The starting design is a 121-residue nanobody modelled against a largely helical surface of a DUF1878 family protein from Bacillaceae.

Target sequence: MEKRMAKLEYHRSLLLQMVDESKNPFYSLVIAADLAKEEVEEVLSLCEELNKEYEKQKAEGLTIFTPLLLHFAGMLHPRLPLEKTIDALLKQRLFVPLMQEFKKLIETIPSS

Starting nanobody: QVQLVESGGGVVQPGRSLRLSCAASGFTISDRTMGWYRQAPGKQRELVARIGNIIDKTNYADSVKGRFTISRDNSKNTMYLQMNSLKPEDTAVYYCAAIELSRSGGLITHWGQGTQVTVSS

Folding the sequences together gives this model.
Amino acid sequence: MEKRMAKLEYHRSLLLQMVDESKNPFYSLVIAADLAKEEVEEVLSLCEELNKEYEKQKAEGLTIFTPLLLHFAGMLHPRLPLEKTIDALLKQRLFVPLMQEFKKLIETIPSS
Amino acid sequence: QVQLVESGGGVVQPGRSLRLSCAASGFTISDRTMGWYRQAPGKQRELVARIGNIIDKTNYADSVKGRFTISRDNSKNTMYLQMNSLKPEDTAVYYCAAIELSRSGGLITHWGQGTQVTVSS
């Protein structure tokens, strides 16, 4: 148990009070979900791989991308809420065309 | 109706191998992200391996990397977990799972009933 860790956690809490979450909503979500660096890298790698597949499918003339959303939802880190993560990535301008497509697809899922 | 049935569990000595099967009905396994989870007595259920429905992306818990391999055979609508170099700490009930999007945009996990794996000398 180190006093250095306690001081760092206190300073971290002060810095969080100073941050405008609307400017970096994905990083804010990462912090709130307590993700390690390696877990964040895995999330971003998932997005990069799906973005590449999305561009490929668009170039091939596909217009239905529900399977990409299902893959993203199933492989996303379990502590990250699906819709909030999509919104946060959009607002932070990460993978924008892909996340716009995902947001559209979620809004069209039949409720009954 | 979605149904998942695990098989292939048993009692084995450390260092040996087992292959688990998860037969699916009521949906096509290539349409879903699928996974294996395990739960030891008194512990929470933990992810062992996942396989995505698009890029065949796989994801493994650190404790099983290099020893376990998830796969699926779409013609049999069956997912597998090959477990090599088994250790006593791998002892658990193993569950297969399928991920579905709910109508509200959340996640629904469909679980099988589980199959026991016991690694003991």

Structures and changes in binding are all computed, and none has been checked by measurement. Numbering runs sequentially along each chain, not by an antibody scheme.

In the binder's CDR2, R50 hydrogen-bonds to the backbone of target G74, M75 and L76, while N53, I54 and I55 gather around target H71 and K57 forms a salt bridge with target E49. T33 in CDR1 rests against target G74 and M75. CDR3 lies over target L69, L70, A73 and G74 and reaches the target's tail, I109 to S112. Each design is made from the best so far, the incumbent, and compared with it.

Is N53→K in the binder harmful or helpful? Harmful, by prediction. N53 lies against target H71 and hydrogen-bonds to the backbone of target P67 and H71. The lysine design cannot be placed reliably, but a long, charged side chain probably cannot reproduce the short amide's bonds.

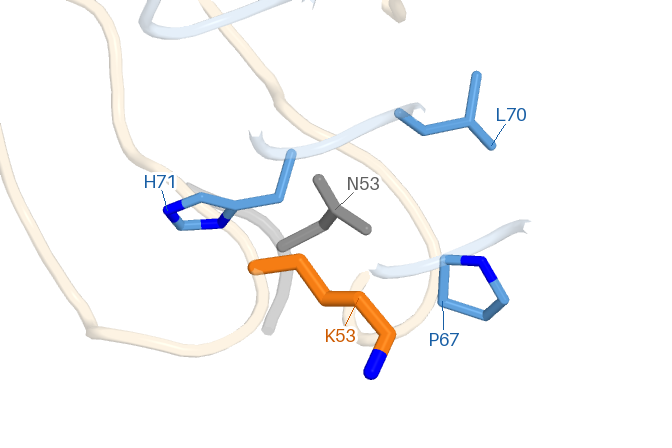
N53→K beside target P67, L70 and H71, with the old side chain gray, the new one orange and target residues blue. The close-ups each come from a single predicted structure, whose polar contacts are dashed; only those that persist from model to model count as bonds in the text.

Is binding enhanced by R50→Y with L101→W? No, predicted binding is diminished. R50 bonds to the target backbone, and L101 nestles against target L69, L70 and I109. Losing the arginine or crowding that hydrophobic patch could be responsible, and there is no dependable structure to decide between them.

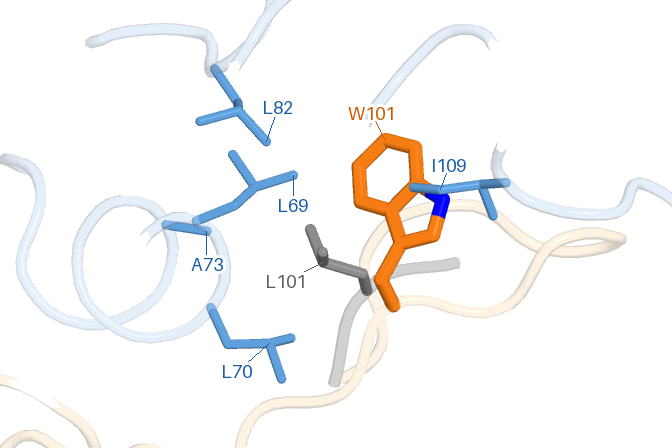
L101→W, laid onto the earlier design's pose, with target L69, L70, A73, L82 and I109.

Does T33→N make the nanobody bind better? No, it is predicted to bind worse. T33 touches target G74 and M75. Where the asparagine would sit is uncertain, but it is more polar and lacks threonine's methyl group, which may suit this nonpolar spot poorly.

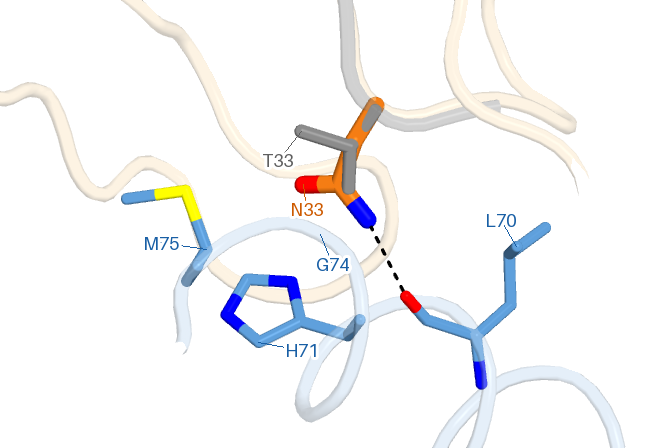
T33→N with target L70, H71, G74 and M75.

Do T33→N and L107→F give a better, worse or equivalent binder? A worse one, as computed. Binder L107 meets target A73, and the phenylalanine's contacts are unresolved. Since T33→N is unfavourable alone, this shows only that the larger ring fails to rescue it.

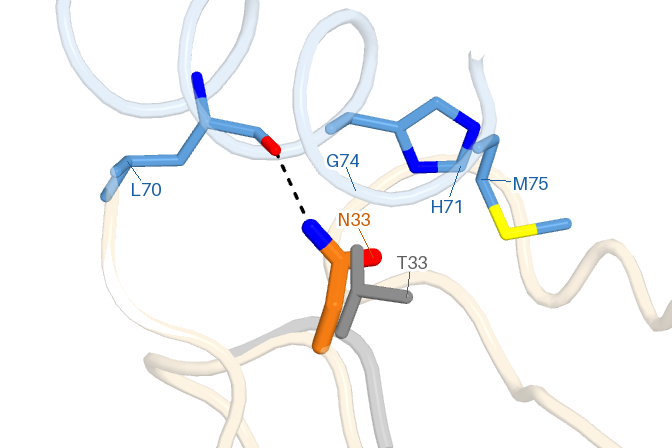
T33→N in the paired design, near target L70, H71, G74 and M75.

What is the effect of I51→R with K57→L? Unfavourable: predicted binding suffers. I51 only grazes target M75, whereas K57 lies against it and pairs with target E49. No trustworthy placement emerges. Leucine cannot keep the salt bridge, though the new arginine might also disturb CDR2.

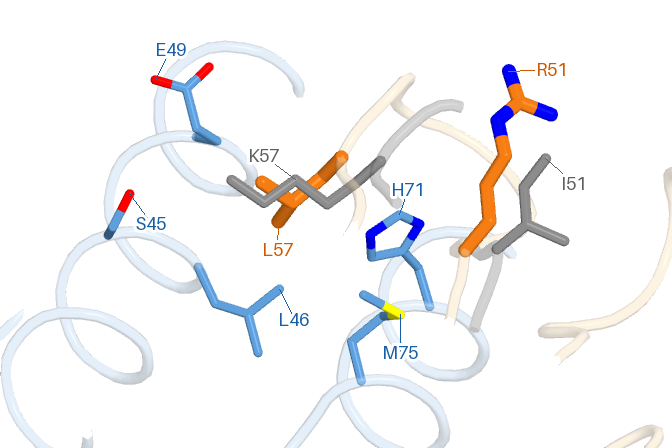
K57→L and I51→R with target S45, L46, E49, H71 and M75.

Is R103→S harmful or helpful? Neither, the prediction suggests, so the starting design remains the incumbent. R103 runs along target P110, S111 and S112, while serine reaches only S111, and binder I55 also loses its contact with target H71. The long side chain's hold on the tail seems to be worth little.

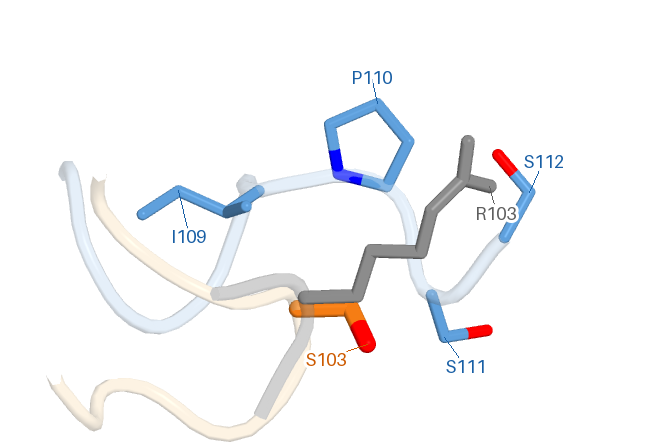
R103→S beside target I109, P110, S111 and S112.

Is binding enhanced by R50→H with S102→F? No, it is computed to be diminished. Histidine is probably too short to make R50's bonds to the target backbone, and phenylalanine adds bulk where S102 just brushes target I109. The new geometry is uncertain, and either edit could be at fault.

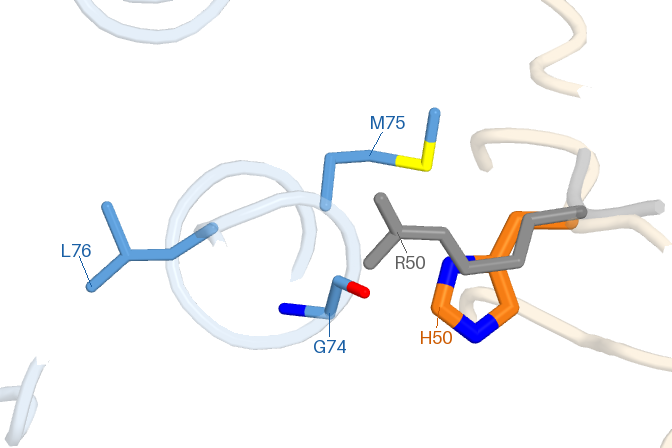
R50→H with target G74, M75 and L76.

Do R50→I and N53→V improve binding? No, the design is expected to bind worse. Both original side chains hydrogen-bond to the target backbone, which neither hydrocarbon replacement can do. That is a plausible cause, although the complex cannot be modelled with confidence.

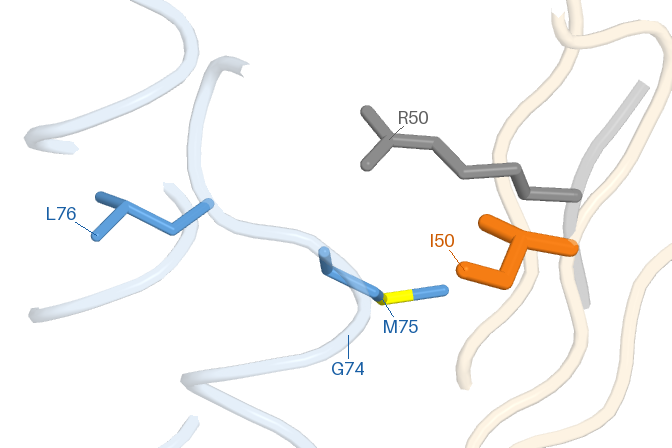
R50→I with target G74, M75 and L76.

Do I54→V and G105→A give a better, worse or equivalent binder? A better one, by prediction, and both edits enter the incumbent. V54 keeps isoleucine's contacts with target E53, P67, L68 and H71, including its backbone hydrogen bond to H71. G105 skims target L82 and I106, and A105 skims target E83 and I106. These similar contacts do not explain the gain, and neither edit can be credited alone.

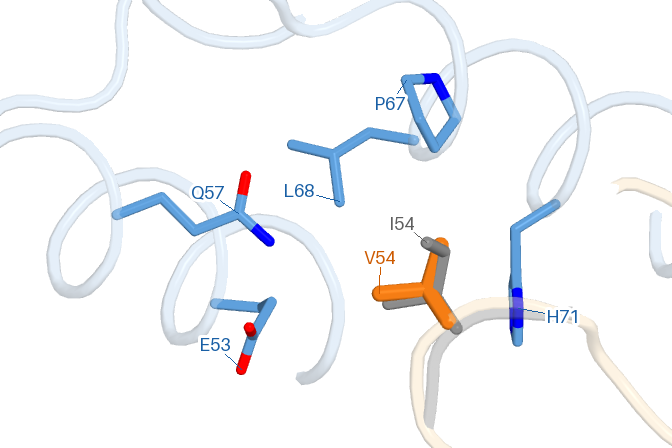
I54→V among target E53, Q57, P67, L68 and H71.

How do D31→E and V54→K affect binding? Very unfavourably: predicted binding suffers greatly. D31 hardly reaches target L70, but V54 is tucked against target P67, L68 and H71. A charge in that largely nonpolar niche is the likelier problem, though no reliable structure supports the inference.

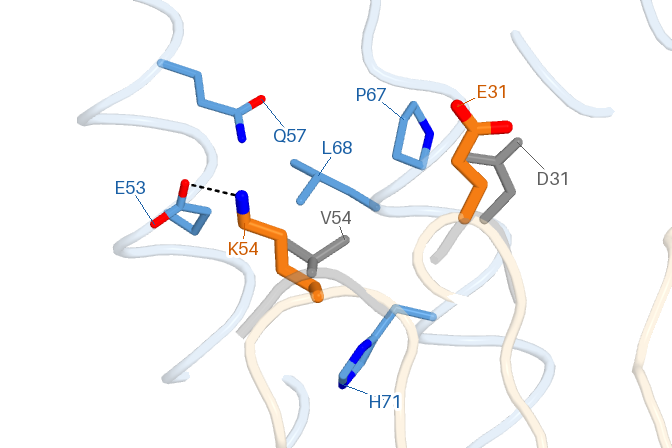
V54→K and D31→E with target E53, Q57, P67, L68 and H71.

Is N53→S with R103→T harmful or helpful? Very harmful, according to the computation, which finds no convincing arrangement. R103 has already given up most of its tail contacts to serine without evident cost. Suspicion therefore falls on binder position 53, where serine may be too short to bond to the backbone of target P67 and H71.

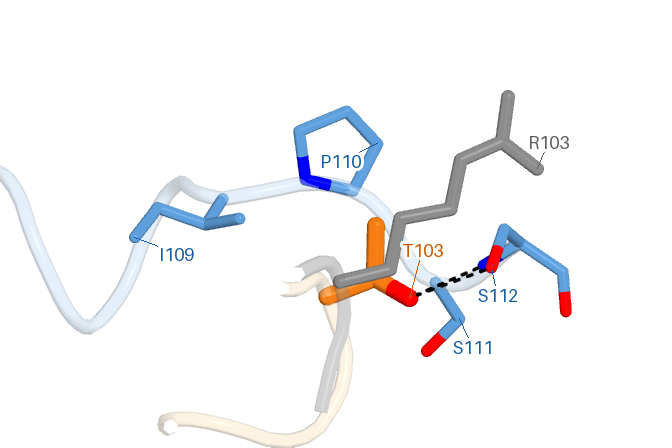
R103→T beside target I109, P110, S111 and S112.

Is binding enhanced by N53→I with R103→K? No, modelled binding is diminished. I53 touches target L70 and H71 and keeps its own backbone bond to H71, but the asparagine's side-chain bonds are gone. K103 shifts to target I109 and bonds to the backbone of target E107, and binder L101 gains target L82. Meanwhile, binder R50 loses its bonds to target M75 and L76, and V54 loses touch with target E53. The new contacts apparently fail to repay the lost hydrogen bonds.

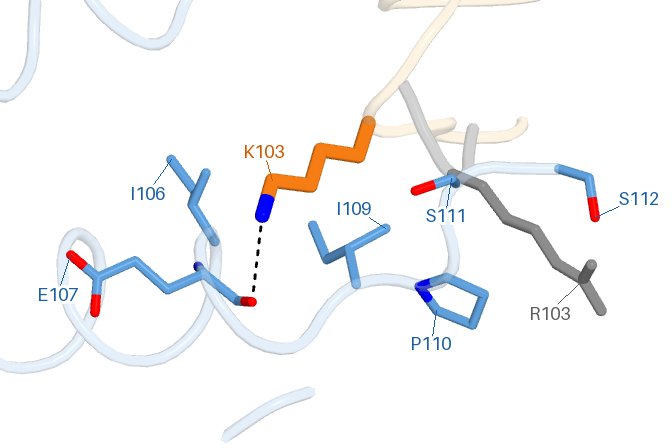
R103→K with target I106, E107 and I109 to S112.

Does K57→I make the nanobody bind better? No, it is predicted to bind worse. Isoleucine still leans on target E49 but cannot form the salt bridge. Other contacts rearrange, including a new salt bridge from binder R103 to target E83, yet they seem not to replace the charge pair at E49.

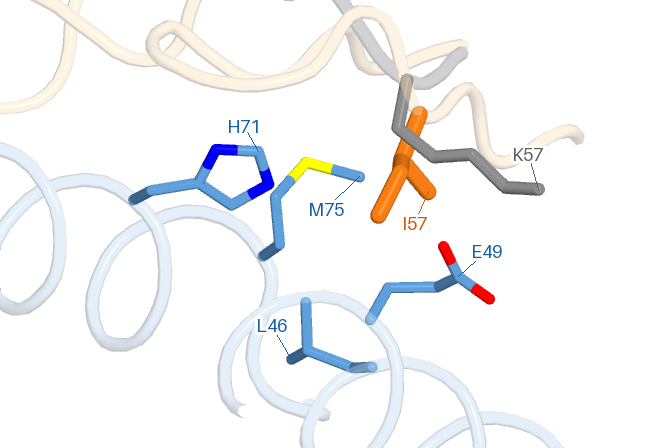
K57→I with target L46, E49, H71 and M75.

Do R50→G and R103→Y give a better, worse or equivalent binder? A worse one, as computed. Glycine removes the side chain that bonds to the backbone of target G74, M75 and L76. That loss is a reasonable suspect, but how tyrosine would meet the target's tail remains unclear.

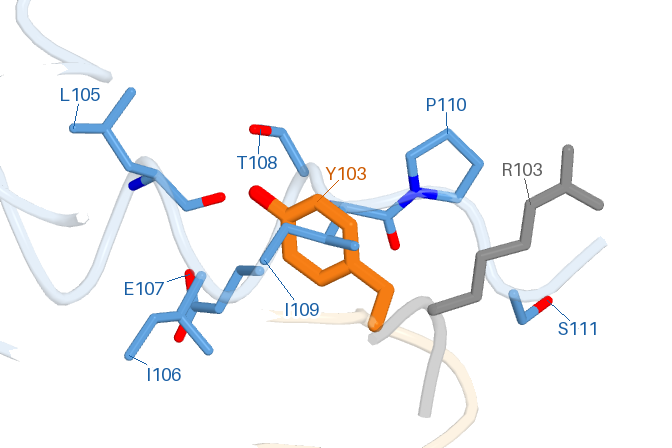
R103→Y, laid onto the earlier design's pose, with target L105 to S111.

What is the effect of G52→L with V54→I? Strongly unfavourable: predicted binding falls sharply, with no dependable placement. G52 lies at the edge of contact with target H71 and M75. Isoleucine merely restores the starting residue at binder position 54, so a leucine crowding the centre of CDR2 is the more probable cause.

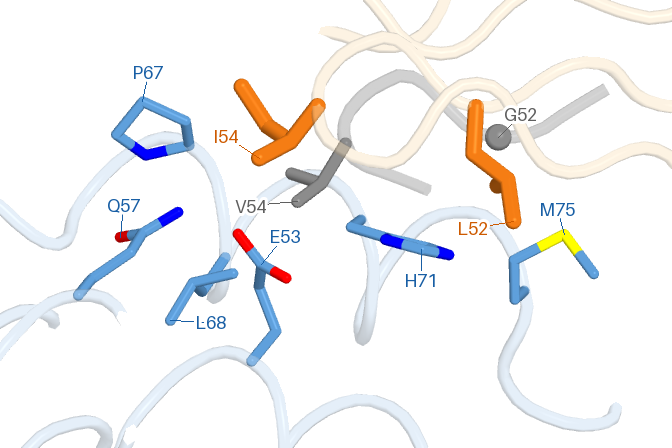
V54→I and G52→L with target E53, P67, L68, H71 and M75.

Is K57→Y harmful or helpful? Harmful, by prediction. Tyrosine settles against target L46 and M75 and bonds to the backbone of target E42, but the salt bridge to target E49 disappears, as does binder I99's contact with target G74. As with isoleucine, an uncharged side chain seems a poor substitute for lysine here.

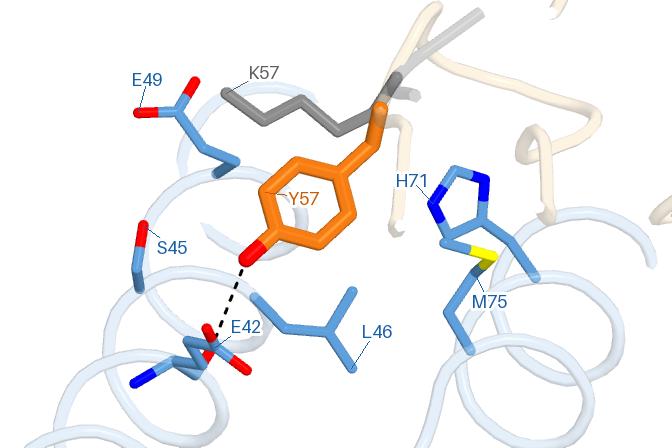
K57→Y with target E42, L46, E49 and M75.

Is binding enhanced by R50→Y with N59→S? No, it is predicted to be greatly diminished. N59 makes only glancing contact with target E42 and M75, while R50 supplies hydrogen bonds to the target backbone. The new interface is uncertain, but the result again fits a need for the arginine.

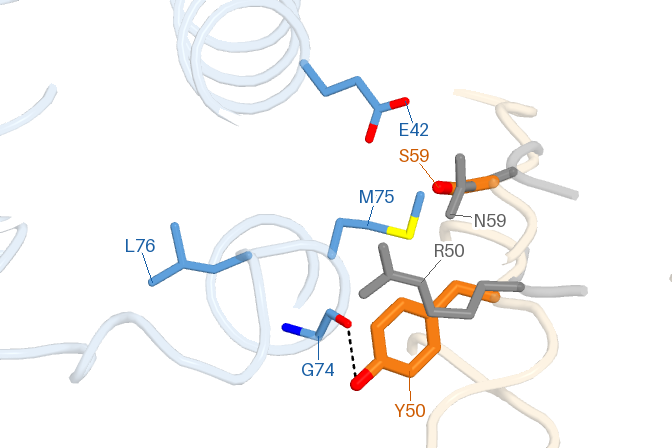
R50→Y and N59→S with target E42, G74, M75 and L76.

Does T33→V make the nanobody bind better? Yes, predicted binding goes up a great deal, and the edit joins the incumbent. T33 touches target G74 and M75, whereas V33 touches target L70 and G74. Binder N53 also gains target L70, while I99 loses target G74 and R103 loses target P110. Valine keeps threonine's branched shape with a methyl in place of the hydroxyl. Together with asparagine's poor showing, this suggests that the site favours a compact, nonpolar side chain.

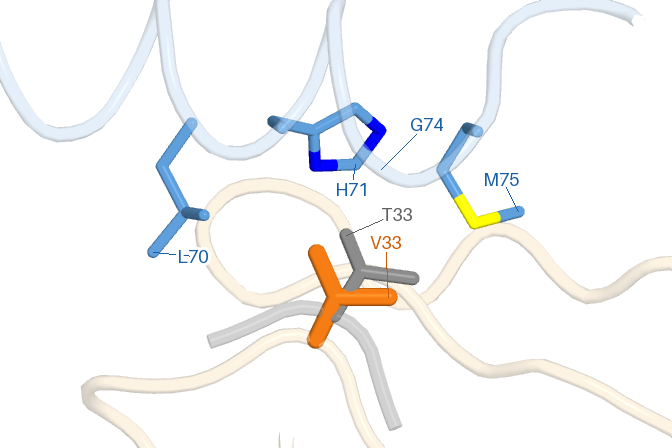
T33→V with target L70, H71, G74 and M75.

Do S102→G and S104→G give a better, worse or equivalent binder? A better one, as modelled, and both edits are kept. Binder position 102 only brushes target I109, before and after. S104 scarcely meets target I109 and P110, but G104 forms a backbone-to-backbone hydrogen bond with P110. Glycine's flexibility may let CDR3 fit the tail more closely, though the two edits cannot be separated.

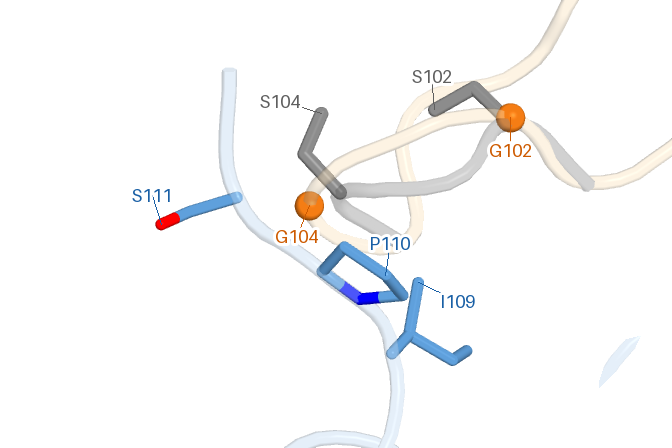
S104→G and S102→G beside target I109, P110 and S111.

The best design overall carries T33→V, I54→V, S102→G, S104→G and G105→A. It is predicted to bind far better than the start, and its interface is modelled with confidence.

Final nanobody: QVQLVESGGGVVQPGRSLRLSCAASGFTISDRVMGWYRQAPGKQRELVARIGNVIDKTNYADSVKGRFTISRDNSKNTMYLQMNSLKPEDTAVYYCAAIELGRGAGLITHWGQGTQVTVSS

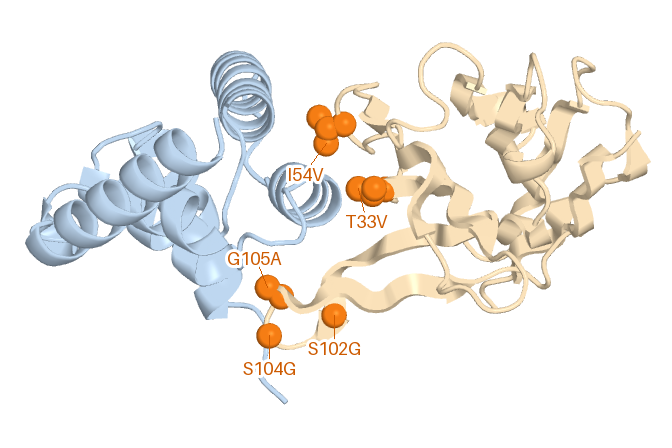
The whole final complex, with the target pale blue, the binder pale orange and side chains that differ from the start as orange spheres.

The predictions favour a binder anchored by CDR2 around target H71. That means N53 for hydrogen bonds to the target backbone, a compact hydrophobic residue such as V54 against target P67 and L68, and the positive charge of K57 opposite target E49. They also favour keeping binder R50 beside target G74 and M75: every design replacing it fares worse, although each carries a second edit. The clearest single gain is valine at binder position 33, against target L70 and G74.

In CDR3, the favoured design retains L101 against target L69 and L70 and L107 against target A73, and has small residues at 102, 104 and 105, whose benefits are seen only in paired edits. Binder position 103 tolerates serine. The predictions argue against asparagine at binder position 33, replacing N53 and removing the charge at 57, and, less directly, against bulk at 52 or a charge at 54.